The target is the Halobacterial output domain-containing protein from Halomarina, or possibly one domain of it: MSLETYRLVVDETETTDEMTVDLYDEDDLLEASTRVPYEEFGLLAIRDEDRPDPIEHETTADVMTVSLDIQRQQGAFEIRVLGDTDERLLTERVTDSDWNLAAAE

The starting binder is a nanobody: QVQLVESGGGSVQAGGSLRLSCAASGYTYSIDFMAWFRQAPGKGDERVAVIIIGSGRTNYADSVKGRFTISQDNAKNTVYLQMNSLKPEDTALYYCASGTNDRGRLKYTNWGQGTQVTVSS

A model of the two together, with the target as the first chain:
Amino acid sequence: MSLETYRLVVDETETTDEMTVDLYDEDDLLEASTRVPYEEFGLLAIRDEDRPDPIEHETTADVMTVSLDIQRQQGAFEIRVLGDTDERLLTERVTDSDWNLAAAE
Amino acid sequence: QVQLVESGGGSVQAGGSLRLSCAASGYTYSIDFMAWFRQAPGKGDERVAVIIIGSGRTNYADSVKGRFTISQDNAKNTVYLQMNSLKPEDTALYYCASGTNDRGRLKYTNWGQGTQVTVSS
Repeated sequence: MSLETYRLVVDETETTDEMTVDLYDEDDLLEASTRVPYEEFGLLAIRDEDRPDPIEHETTADVMTVSLDIQRQQGAFEIRVLGDTDERLLTERVTDSDWNLAAAE
Repeated sequence: QVQLVESGGGSVQAGGSLRLSCAASGYTYSIDFMAWFRQAPGKGDERVAVIIIGSGRTNYADSVKGRFTISQDNAKNTVYLQMNSLKPEDTALYYCASGTNDRGRLKYTNWGQGTQVTVSS
């Protein structure tokens, strides 16, 4: 096994109803992807004209597989990139205020 | 089970275009993503494109970026690979795959038999 750099990208669908979480390897090949529908968490996006800028972070690890774990916390989503034995390779916290999300009625 | 059937392969001169189709049948609502792979003579398999079903997000191998486009139909049972500006090095057996999201990881569970693409100079 050898070290490889993974790039986490947090973005949003064109319909602005879901957060997207993608993980790319060093060759920009998509290795993991998941969606976070805001409705499932009682949220909606506040979008006048512009989408939020994507969030990008990198981590380097010597692992055979990677996976994603998204946890809803109070006022935020915690995005975890996990390795072979569920060790945390990267943790990204996306707050509702920074992502301009509001409670749905 | 999901079954995948490719079509649209053939012969074309360099600089030409072809459009491949991959029709999925069976329990298709269980499909989270679909992808195109190719196998050129004497080379290993290469994933050339993937599309996340529903969201429509895509990813391409560097070798085909800007020339190939993966897309899905409105019913989301068929994906296409539009191949433009074809080169002799694109000659390969093209086959599609589908899979499920395993904690975000793209897990391939079904494979098609493939359709041949030949690009002559």

Residues are numbered sequentially along each chain, without an antibody numbering scheme. The nanobody's CDR2 and CDR3 loops meet the target's Asp28–Leu30 loop and strand residues including Asp22, Ser33 and Leu68. Every structure and outcome here is a computational prediction, not an assay result.

Each candidate changes one binder residue in the parent sequence, meaning the best design so far.

## I52T

Problem: In CDR2, the binder's Ile52 packs against target Leu30. Does I52T leave the target bound more firmly?

Solution: No, predicted binding is far weaker, with no reliable pose. Threonine is smaller and more polar, and probably covers Leu30 poorly.

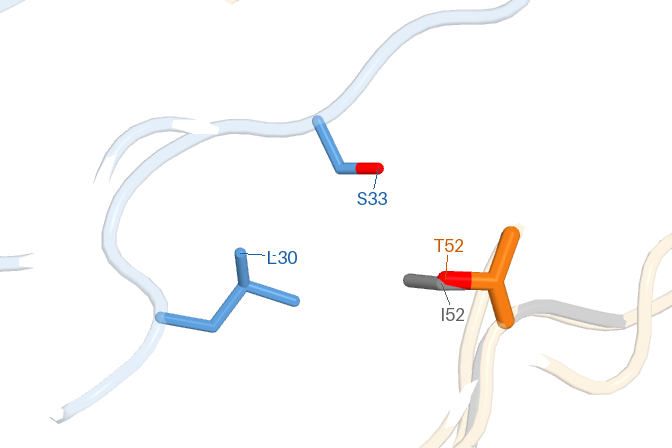
I52T overlaid on the parent's pose near target Leu30 and Ser33, with the old side chain gray, the new one orange and target residues blue. Dashes in these pictures mark polar contacts in a single prediction; the discussion ignores those that don't recur across predictions.

## R103S

Problem: In CDR3, Arg103 forms a salt bridge with target Asp86 and a backbone hydrogen bond with target Leu68. Would you expect R103S to destabilise the complex?

Solution: Yes, severely, in a prediction that settles on no clear arrangement. Serine lacks the reach and charge to pair with Asp86, which may explain the loss.

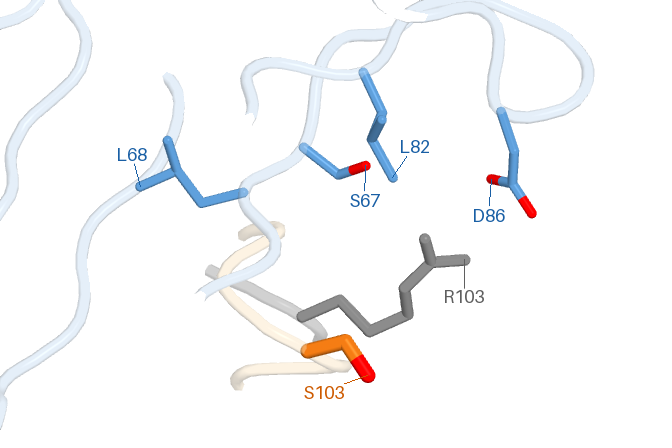
R103S with target Ser67, Leu68, Leu82 and Asp86.

## R57L

Problem: Arg57 in CDR2 touches target Thr20 and forms a salt bridge with target Asp22. How does R57L affect recognition?

Solution: Predicted recognition improves, and R57L joins the parent sequence. Leu57 packs on target Leu30, while binder Ser55 and Arg105 gain contacts with target Arg35 and Thr65, respectively. The added packing seems to outweigh the salt bridge, whose value may have been limited by exposure to water.

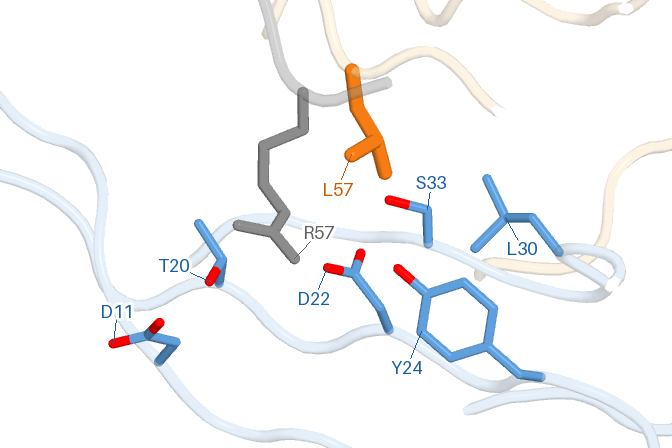
R57L with target Thr20, Asp22, Tyr24 and Leu30.

## I52L

Problem: Ile52 lies against target Leu30. Should we expect I52L to leave binding intact, or change it?

Solution: Predicted binding changes greatly for the worse, and the pose becomes uncertain. Leucine matches isoleucine in size and greasiness but branches differently, so this position probably needs the right shape as well.

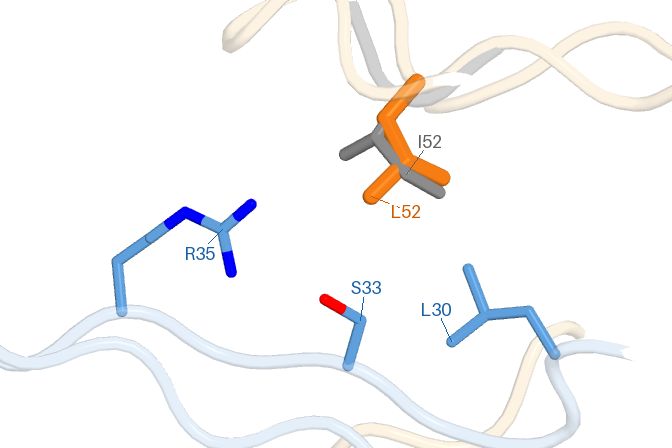
I52L with target Leu30, Ser33 and Arg35.

## R103H

Problem: Arg103 holds target Asp86 by charge and Leu68 through the backbone. With R103H, would the complex be more or less stable?

Solution: Less stable, in the model. His103 keeps the backbone bond, but the salt bridge disappears, as does binder Arg105's contact with target Thr65. Histidine is probably too short and too seldom charged to replace arginine.

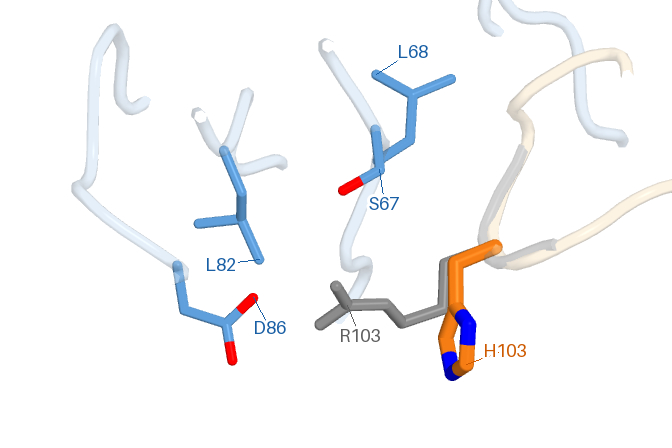
R103H with target Leu68, Leu82 and Asp86.

## G54S

Problem: Gly54 in CDR2 has no lasting contact with the target. Does G54S make the grip firmer?

Solution: No, it is predicted to be about as firm, so the parent keeps glycine. Ser54 finds no steady partner either, suggesting room for a small side chain but little to gain.

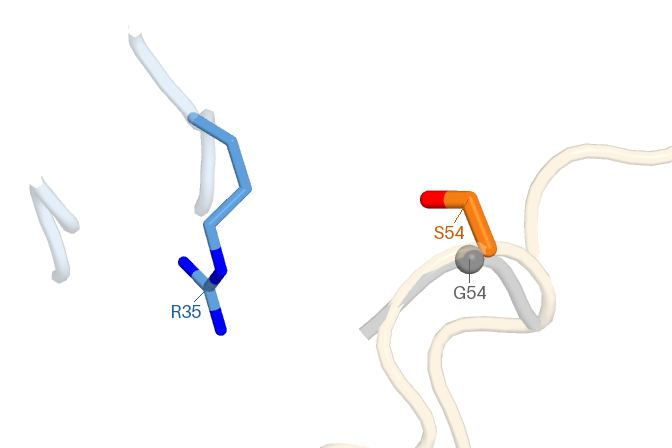
G54S with target Arg35.

## N59M

Problem: Asn59 in CDR2 hydrogen-bonds to the backbone of target Asp28 and Leu30, and packs against Leu29 and Leu30. Would N59M destabilise the complex?

Solution: Yes, the predicted loss is large, and no trustworthy pose emerges. Methionine can pack against leucines, but it cannot reproduce the amide hydrogen bonds that likely anchor this target loop.

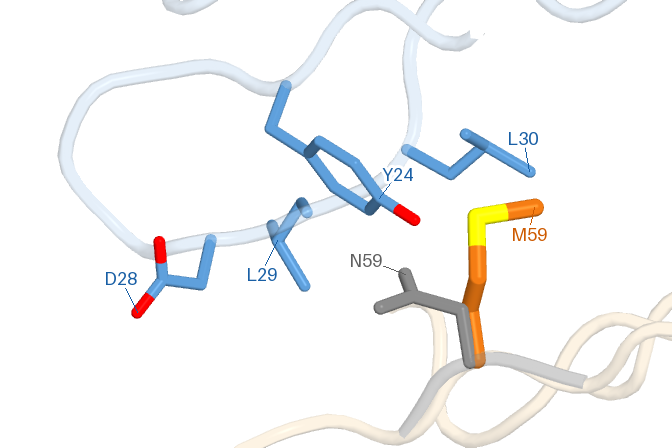
N59M overlaid on the parent's pose, with target Asp28, Leu29 and Leu30.

## G104N

Problem: Gly104 in CDR3 makes a backbone-to-backbone hydrogen bond with target Ser33. What does G104N do to recognition?

Solution: Predicted recognition suffers badly, leaving the binder's placement unclear. With the backbones so close, there may be no space for a side chain.

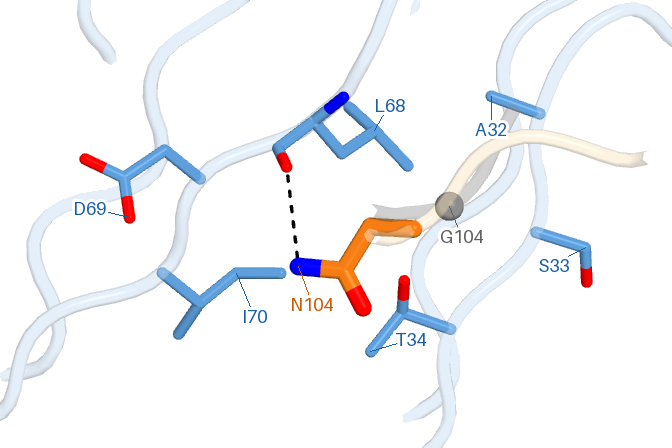
G104N with target Ala32, Ser33, Thr34 and Leu68.

## L106I

Problem: The backbone of CDR3's Leu106 hydrogen-bonds to that of target Glu31. Does L106I preserve binding or alter it?

Solution: Binding is predicted to be much worse, without a dependable pose. Isoleucine could make the same backbone bond, so that contact doesn't explain the result. Side-chain shape may matter here.

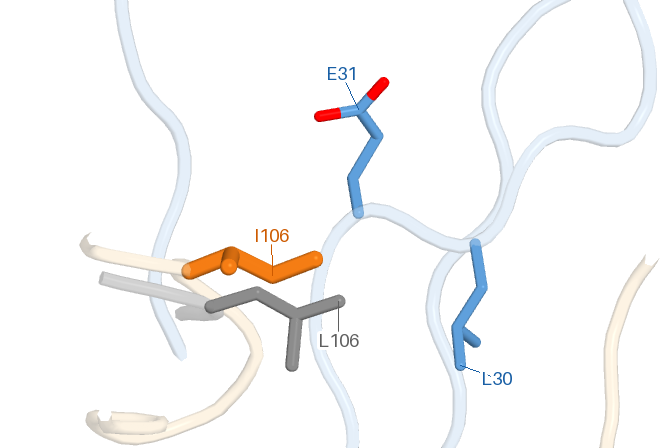
L106I overlaid on the parent's pose, with target Leu30 and Glu31.

## G104L

Problem: Gly104 pairs with the backbone of target Ser33. If G104L goes in, is the complex more or less stable?

Solution: Far less stable, and the model cannot place the binder with confidence. A greasy side chain does no better than a polar one, which suggests crowding or a need for glycine's unusual backbone angles.

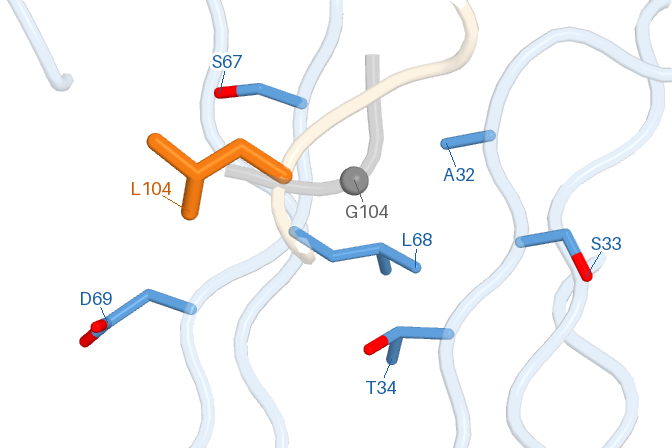
G104L with target Ala32, Ser33, Ser67 and Leu68.

## R103Y

Problem: Arg103 links the binder to target Leu68 and Asp86. Is the target held more firmly after R103Y?

Solution: No, the predicted hold is much weaker and its geometry unresolved. Tyrosine has length but no positive charge. All three replacements give up arginine's charged tip, though that doesn't explain why histidine costs less.

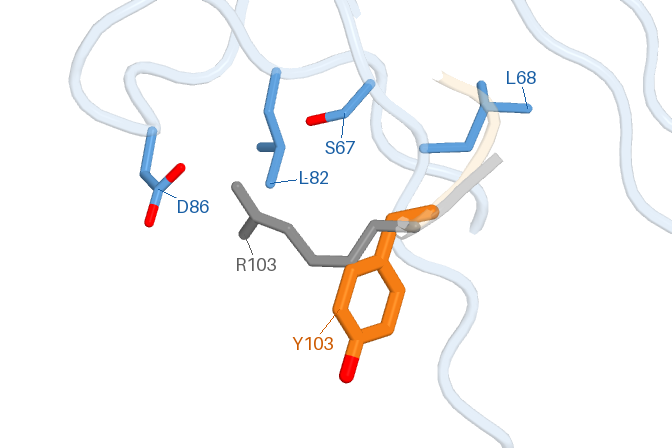
R103Y overlaid on the parent's pose, with target Leu68, Leu82 and Asp86.

## L106R

Problem: Leu106 bonds to target Glu31 through its backbone. Would you expect L106R to destabilise the complex?

Solution: Yes, computed stability falls sharply, and no convincing pose remains. Arginine might seem a match for glutamate, but the existing bond ignores Glu31's charge. As with isoleucine, the loss may reflect a need for leucine's shape.

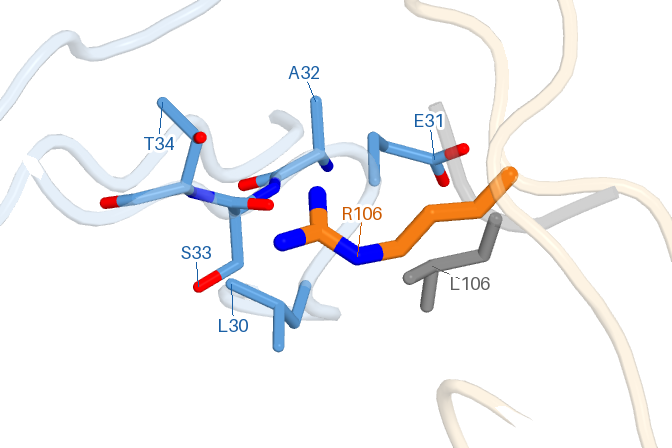
L106R overlaid on the parent's pose, with target Leu30, Glu31 and Ala32.

## S55Y

Problem: Ser55 in CDR2 rests against target Arg35. How does S55Y affect recognition?

Solution: Recognition is predicted to improve, and S55Y is carried forward alongside R57L. Tyr55 packs against target Thr13, Thr20 and Arg35 and hydrogen-bonds to Asp22. Its ring likely covers surface that serine cannot reach, while its hydroxyl gives Asp22 a partner again.

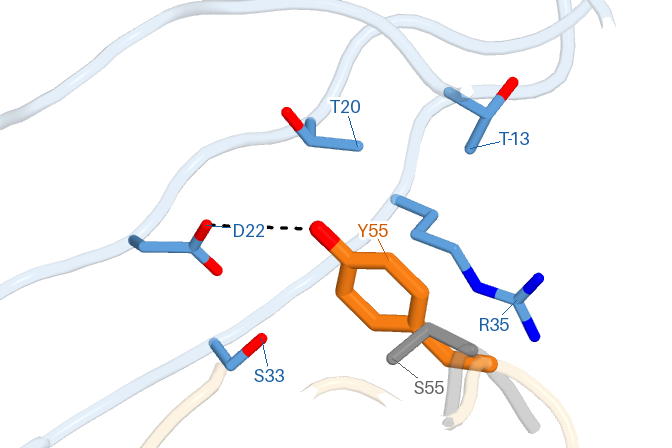
S55Y with target Thr13, Thr20, Asp22 and Arg35.

## N101L

Problem: Asn101 in CDR3 hydrogen-bonds to the backbone of target Ser33. Should N101L leave binding intact, or change it?

Solution: Predicted binding changes for the better, so the parent takes on N101L. Leu101 only grazes Ser33, while binder Leu106 shifts its packing from target Leu30 to Ala32. The contacts don't clearly explain the gain, though CDR3 may settle more comfortably.

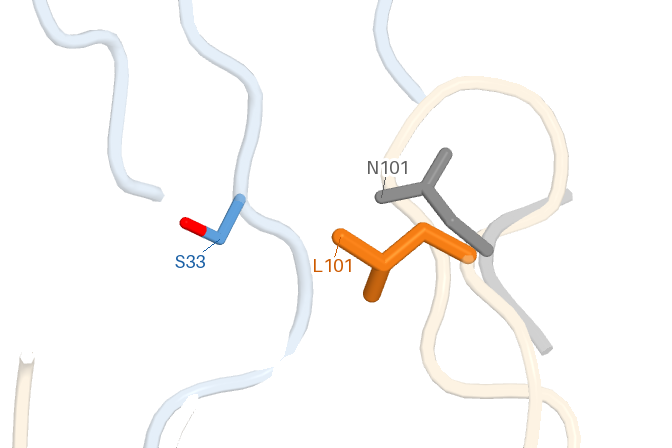
N101L with target Ser33.

## L101W

Problem: Leu101 makes only glancing contact with target Ser33. Would L101W make the complex more or less stable?

Solution: Much less stable, according to a prediction with no well-defined pose. Asparagine and leucine both fit here, so tryptophan is probably too bulky.

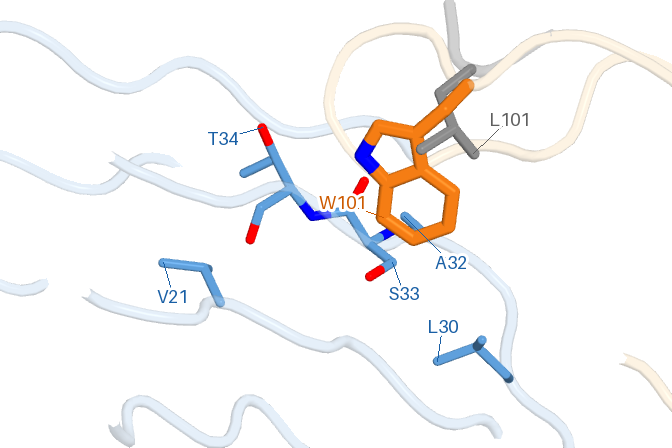
L101W overlaid on the parent's pose, with target Ala32, Ser33 and Thr34.

## N59M in a new background

Problem: Asn59 still grips the target's Asp28–Leu30 loop. With Tyr55 and Leu101 now in the parent, does N59M give firmer binding?

Solution: No, predicted binding is again far weaker, and the pose is in doubt. Gains elsewhere apparently cannot make up for asparagine's hydrogen bonds.

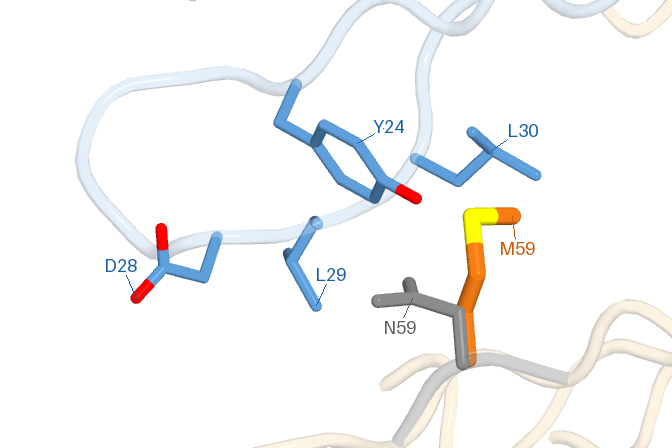
N59M overlaid on the current parent's pose, with target Asp28, Leu29 and Leu30.

## G104S

Problem: Gly104 keeps its backbone bond to target Ser33. Would G104S destabilise the complex?

Solution: Yes, greatly, in the model. The binder shifts position, and Ser104 hydrogen-bonds to the backbone and side chain of target Thr16 instead. Even a small side chain seems incompatible with the original fit.

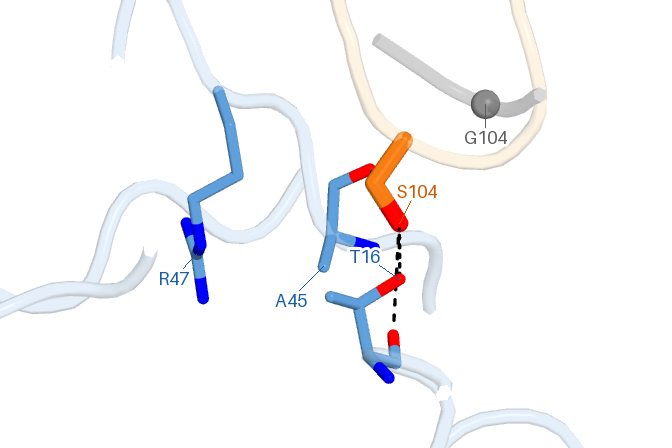
G104S with target Thr16, Ala45 and Arg47, and the parent binder overlaid on the candidate's pose.

## What this target wants

The best design carries R57L, S55Y and N101L: QVQLVESGGGSVQAGGSLRLSCAASGYTYSIDFMAWFRQAPGKGDERVAVIIIGYGLTNYADSVKGRFTISQDNAKNTVYLQMNSLKPEDTALYYCASGTLDRGRLKYTNWGQGTQVTVSS

It is predicted to bind far better than the starting nanobody, with a confidently modelled interface.

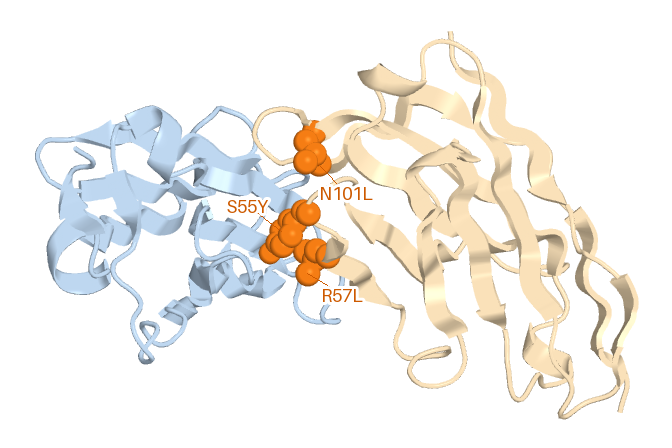
The final complex, with the target pale blue, the binder pale orange and the changed side chains as orange spheres.

The predictions favor a hydrophobic cluster around target Leu30, built from binder Val50, Ile52 and Leu57. Beside it, binder Asn59 and framework Arg47 hydrogen-bond to the target loop's backbone, although Arg47 and Val50 were never varied. At binder position 55, tyrosine suits the surface formed by target Thr20, Asp22 and Arg35, offering both a ring and a hydroxyl.

In CDR3, they favor Arg103 for target Asp86, Gly104 for close backbone pairing with Ser33, Leu106 against Ala32, and a medium-sized hydrophobic residue at 101. Binder Arg105, also untested, adds packing along target Thr65–Ser67.

The changes to avoid, on these predictions, are a side chain at 104, great bulk at 101, and loss of the charge at 103 or the amide at 59. Even swapping leucine and isoleucine is costly at 52 and 106, where shape appears to count as much as hydrophobicity.